The starting design is a 93-residue minibinder that lays its first strand alongside a strand of its target, a coenzyme Q-binding protein COQ10 START domain-containing protein from Pseudomonadota.

Target: MRKVSRSALVPFSAEQMYVLVEDVESYPEFLPWCGAAVLHWREGDVLEGSVEMRIAGLRRSFRTRNRMREYDAIDMELVEGPFSHLSGGWSFKALDHIGCKVSLEVEFEVKSRATNRLLGRYFEEICNSLVDAFVRRAGDIYGTGSSGHG

Starting design: DDDDELELEIDLFRNFRRNFGGPFRMIISKDYDDGDVSYTYEFYDSNNNYLFSFSTSYTEDSDYSYFYLYDSDGKPRAIYVYDYDTKTLIVLQ

Binder residues M26, I28 and K30 form backbone hydrogen bonds with the target's L9, S7 and S5. The binder's first helix covers target L9, L95 and I98, and its E9 forms a salt bridge with target K101. Nothing here is measured: all structures and outcomes are computed predictions.

## Mutant 1

Would the D1S, F20L, N48H mutant bind less well than the starting design?

Result: No, it is predicted to bind better, and all three substitutions carry forward. In a binder loop, H48 rests against target R136 as asparagine does, but adds a hydrogen bond to its backbone. That may explain the gain, since positions 1 and 20 make no lasting target contact.

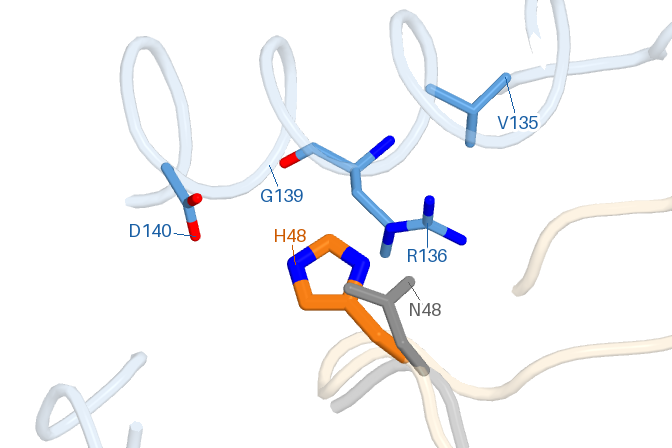
N48H, with the old side chain gray, the new one orange, and target V135, R136, G139 and D140 blue. The close-ups each come from a single predicted structure, whose polar contacts are dashed; the description keeps to bonds found in a majority of the models.

## Mutant 2

If we swap in M26I and K30R, does the binder hold on any differently?

Result: Yes, its predicted hold is far weaker. Both positions belong to the pairing strand, opposite target L9 and S5. The mutant cannot be placed reliably, leaving it unclear which contact suffers.

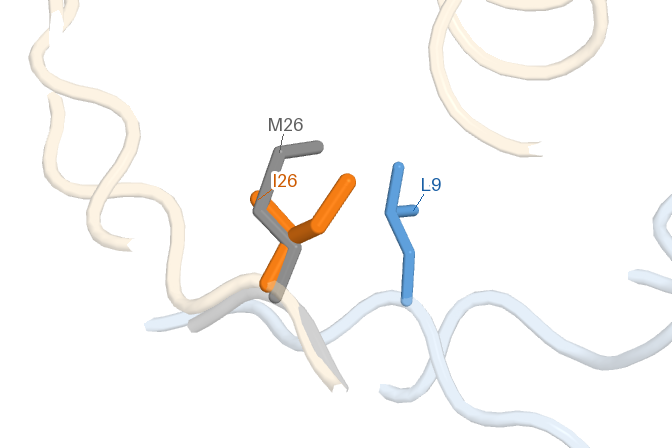
M26I beside target L9.

## Mutant 3

Are M26I and I27T bad news for binding?

Result: Yes, predicted binding suffers badly, with no dependable docking. Threonine makes position 27 more polar where isoleucine lies against target R6 and A8, though the recurring M26I is also a suspect.

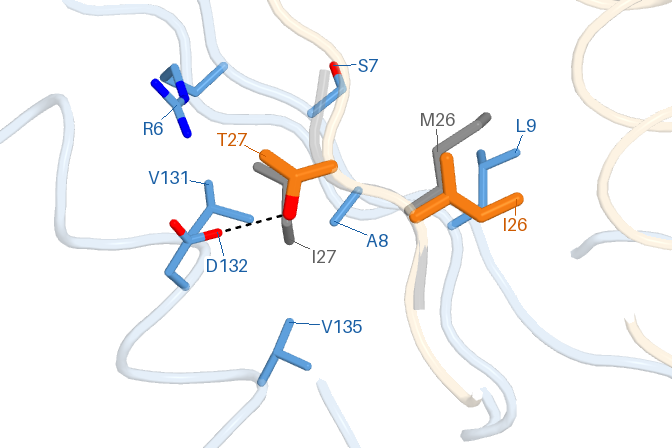
M26I and I27T near target R6, A8 and L9.

## Mutant 4

Do R25K and K30R improve recognition of the target?

Result: Yes, predicted recognition improves, making this the best design so far. On the pairing strand, K25 trades arginine's packing against target V10 and V135 for a salt bridge with target D132, despite the target's positive R136 nearby. R30 keeps the backbone bond to target S5.

Elsewhere, binder F24 settles onto target P11 and F12, and binder R14 bonds to the backbone of target D96. Binder E42 loses both a salt bridge with target R6 and an unfavorable approach to target D132, so the gain may have several sources.

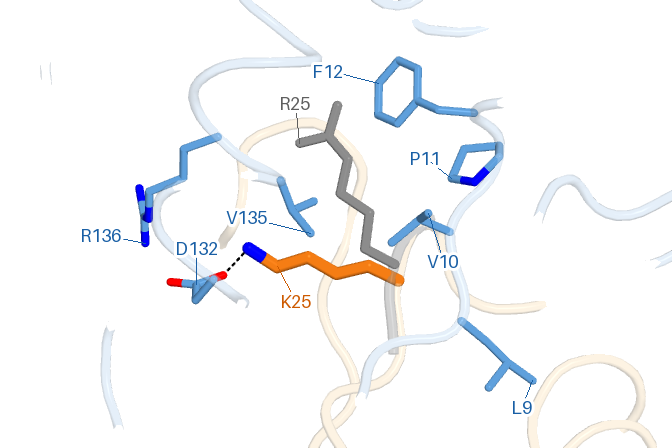
R25K near target V10, D132, V135 and R136.

## Mutant 5

Would F24L, M26I, R30K and H48F tighten or loosen the grip?

Result: Loosen it greatly, the prediction says, leaving no clear bound arrangement. Besides repeating M26I, this mutant removes a loop's aromatic ring from target P11, F12 and T144, and makes the neighbor of target R136 nonpolar. Any of these could hurt.

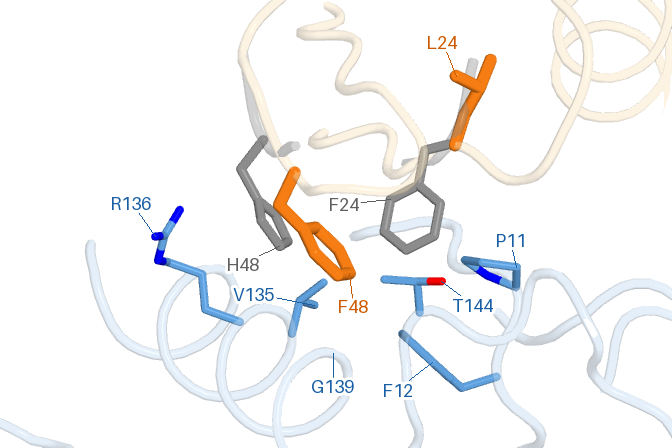
F24L and H48F near target P11, F12, R136 and T144.

## Mutant 6

Would L6F, E9R, F24R and S29T bind less well than the best design so far?

Result: Yes, far less well by prediction, and the binder's placement is uncertain. E9R puts a positive charge where the helix forms its salt bridge with target K101, a plausible source of repulsion. The other substitutions alter side chains touching target L95, P11 and R6.

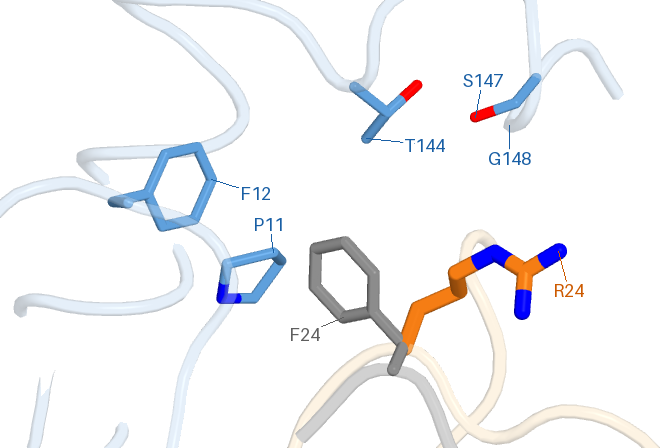
F24R, laid onto the earlier design's pose, near target P11, F12 and T144.

## Mutant 7

Does swapping in E9D, M26R and Y32I change the binder's hold?

Result: Yes, the modelled hold drops sharply, and no convincing complex emerges. M26R brings a charge to the target's hydrophobic L9, E9D shortens the reach toward target K101, and Y32I removes the ring against target K3. All may contribute.

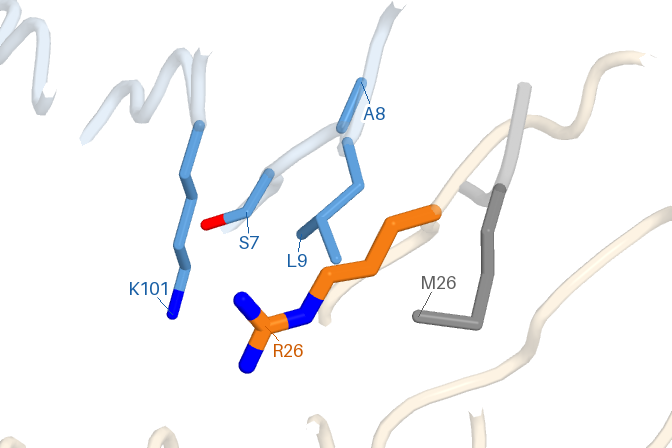
M26R, overlaid on the earlier design's pose, near target L9 and K101.

## Mutant 8

Do F13L, G22Q and Y64I spell trouble for binding?

Result: Yes, predicted binding falls. In the helix, L13 keeps phenylalanine's contact with target L9 but loses target I98, and binder R14 loses its bond to target D96. Positions 22 and 64 have no stable target contact, although changing them could affect the binder's own shape.

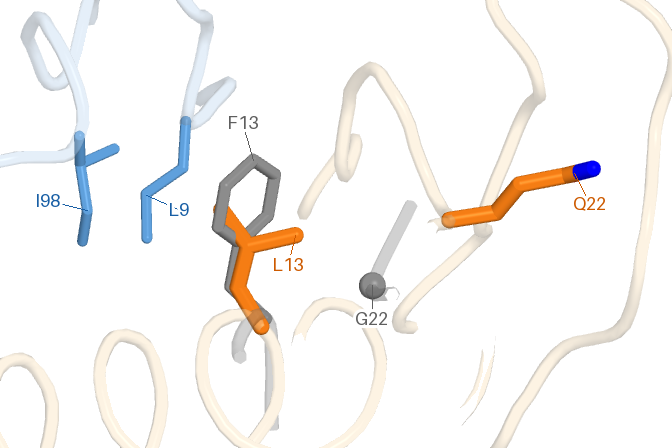
F13L and G22Q, shown with target L9 and I98.

## Mutant 9

Do Y44K, F54A, R77T and D83N confer better recognition?

Result: Yes, computed recognition improves, and all four are kept. On the binder's second strand, K44 forms a salt bridge with target D132, where tyrosine has no regular partner. The other three make no persistent contact.

Binder H48 also gains hydrogen bonds to target D132, while binder F24 leaves target P11 and F12, and binder K25 now rests on target P11 and V135. The new bonds to the aspartate plausibly outweigh the losses and the renewed closeness of binder E42's like charge.

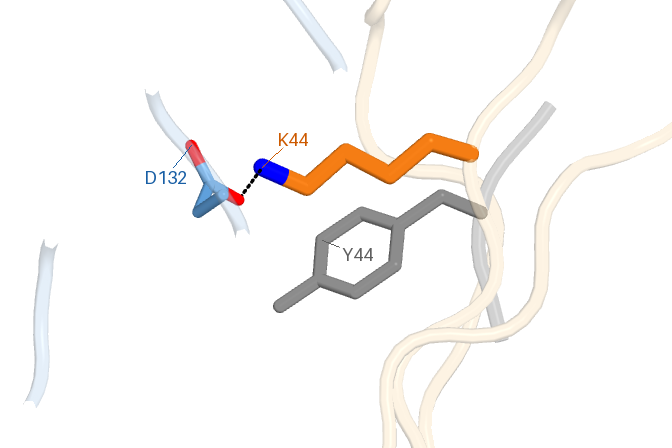
Y44K beside target D132.

## Mutant 10

Would K25F, M26L, R30Y and K44Y tighten or loosen the grip?

Result: Loosen it considerably, according to the prediction. The strands still pair, with L26 against target L9, Y30 against target S5 and R6, and F25 against target V10 and V135. However, K44Y removes the salt bridge to target D132, and binder D31 loses one to target R6. Packing apparently cannot compensate.

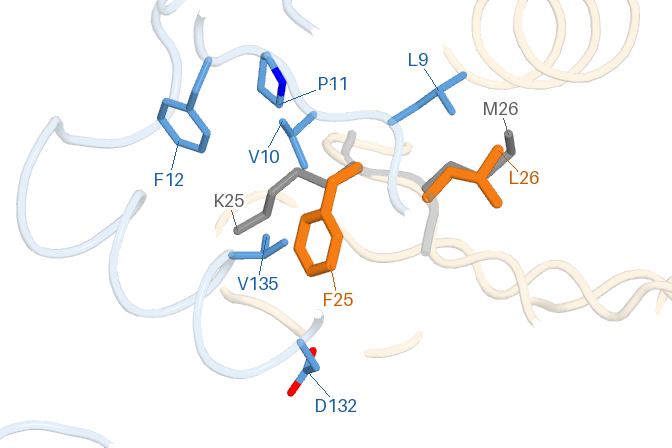
K25F and M26L near target L9, V10, P11 and V135.

## Mutant 11

Would I27R with I28W bind less well than the best design so far?

Result: Yes, predicted binding is far poorer, with no settled position on the target. I27 touches target A8 and D132, while I28 pairs with target S7. Two much larger side chains may crowd the paired strands.

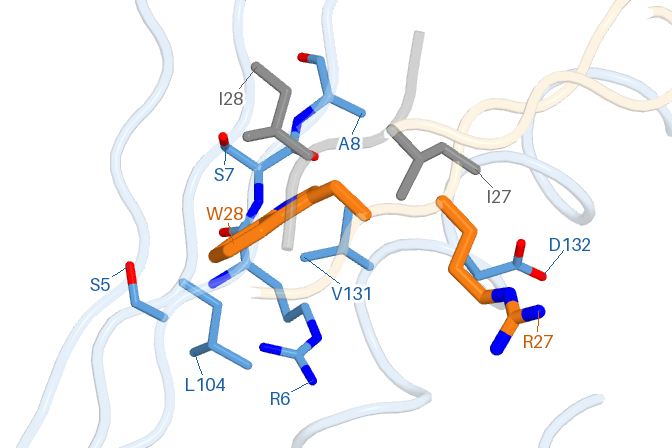
I27R and I28W, laid onto the earlier design's pose, near target S7, A8 and D132.

## Mutant 12

If we swap in F13L alone, does the binder hold on differently?

Result: Yes, it is predicted to hold on better and becomes the best design so far. Here leucine touches both target L9 and I98, just as phenylalanine does, so the contacts do not explain the gain. Mutant 8's decline probably reflects its other substitutions or its earlier background.

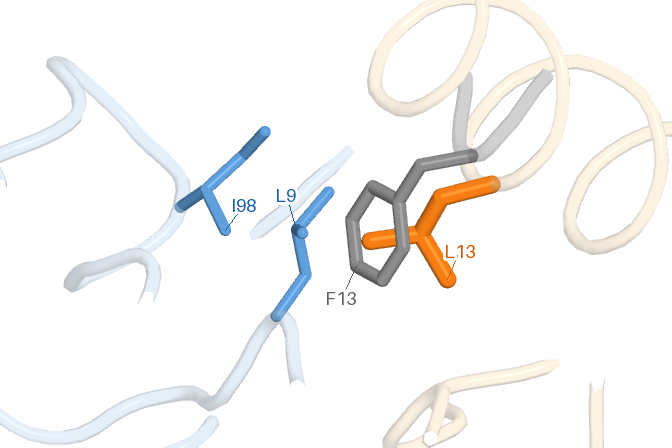
F13L beside target L9 and I98.

## Mutant 13

Are E7N, M26I and Q93R bad news for binding?

Result: Yes, computed binding drops steeply, and no trustworthy complex forms. Binder E7 and Q93 have no consistent target contacts to lose, which points again toward M26I, opposite target L9.

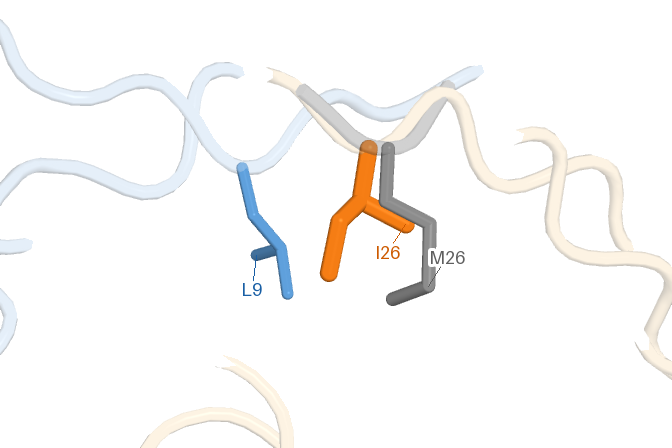
M26I next to target L9.

## Mutant 14

Do L6D, R17L, I28S and K44N improve recognition?

Result: No, predicted recognition is much worse, and the docking is unresolved. L6D puts a charge where leucine lies against target K93 and L95, K44N removes the positive partner of target D132, and I28S may destabilize the pairing strand. Their effects cannot be separated.

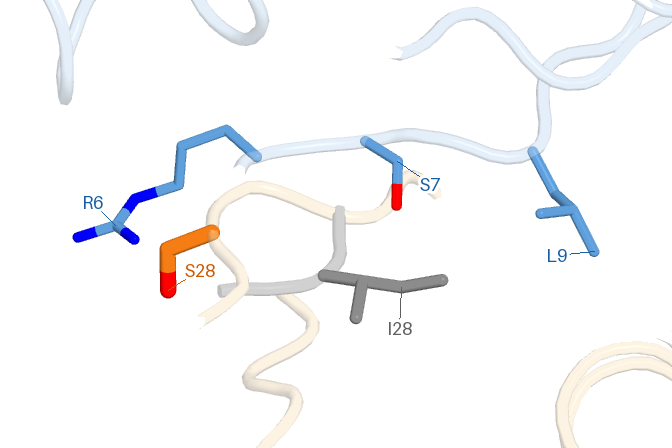
I28S, overlaid on the earlier design's pose, near target R6, S7 and L9.

## Mutant 15

Would L6W, R17H, I28M and R30K tighten or loosen the grip?

Result: The expected grip is far looser, with no reliable fit. Tryptophan may be too bulky beside target K93 and L95. R30K may also disturb the salt bridge that binder R30 now makes with target E105.

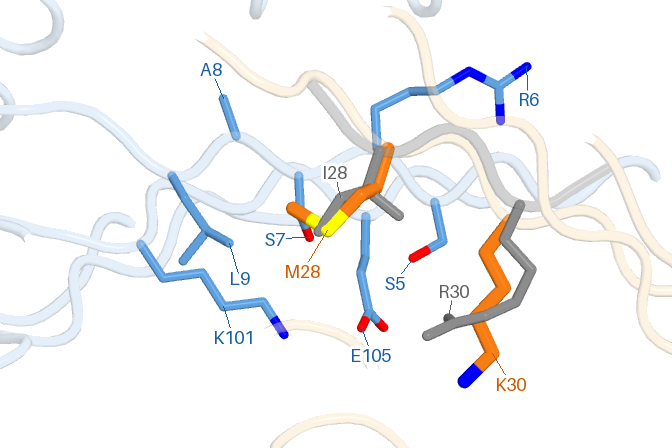
I28M and R30K near target S5, R6, S7 and E105.

## Mutant 16

Would L6S, E9T, R14H and I27L bind less well than the best design so far?

Result: Yes, modelled binding is far weaker, and the binder has no well-defined placement. The helix gives up its leucine against target L95 and its charge opposite target K101, both plausible costs. I27L also reshapes a side chain touching target D132.

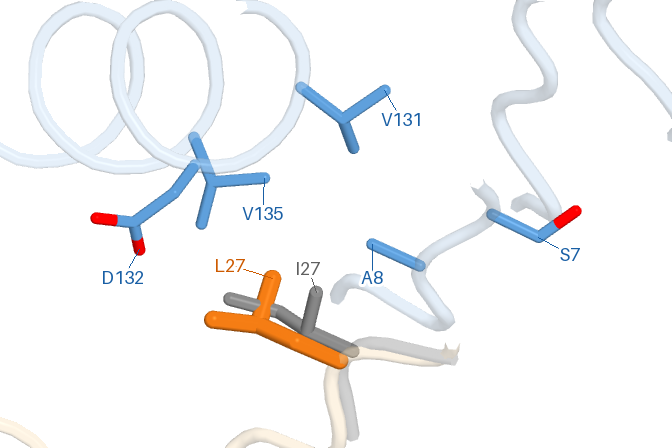
I27L near target A8, V131, D132 and V135.

## Mutant 17

Does swapping in R17Q, M26I and V37I change the hold?

Result: Yes, the predicted hold weakens greatly. I26 retains both backbone pairing and packing with target L9. Position 17 loses a glancing contact with target G150, binder I27 loses target D132, and position 37 stays out of contact. These modest changes do not readily explain so large a drop.

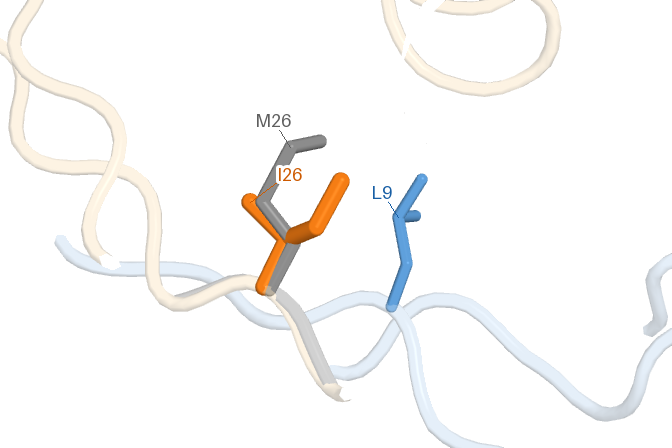
M26I with target L9.

## What this target wants

The best design overall is mutant 12, which carries D1S, F13L, F20L, R25K, K30R, Y44K, N48H, F54A, R77T and D83N. It is predicted to bind far better than the start, with a confidently modelled interface.

Final design: SDDDELELEIDLLRNFRRNLGGPFKMIISRDYDDGDVSYTYEFKDSNHNYLFSASTSYTEDSDYSYFYLYDSDGKPTAIYVYNYDTKTLIVLQ

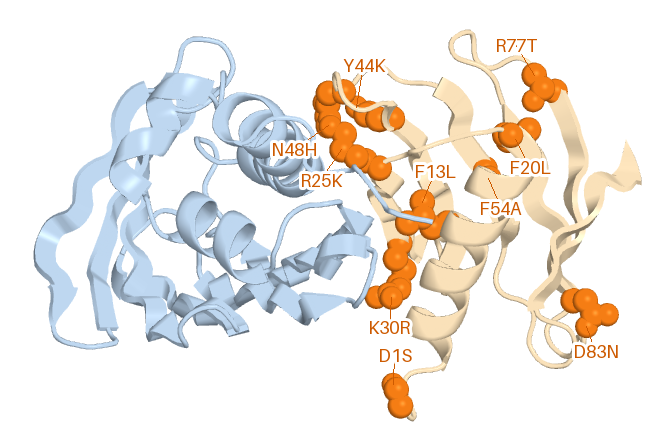
The final complex, with the target pale blue, the binder pale orange, and side chains that differ from the start as orange spheres.

The predictions favor a binder strand paired with target S5, S7 and L9, with methionine at 26 and isoleucines at 27 and 28. Every mutant replacing M26 fares far worse, suggesting that a flexible, unbranched, nonpolar side chain suits target L9, although none changes it alone.

On the binder's helix, they favor aliphatic L6, I10 and L13 over the target's hydrophobic L9, L95 and I98, plus a glutamate at 9 for target K101. Around this core, they favor complementary polar partners: binder K44 and H48 for target D132, binder R30 for target E105, and binder D31 for target R6.

They disfavor combinations that replace M26 or L6, put bulky residues at 27 and 28, or remove the charge at 9 or 44. Those warnings come from grouped substitutions, and as F13L shows, a member of a losing group can still help when tried alone.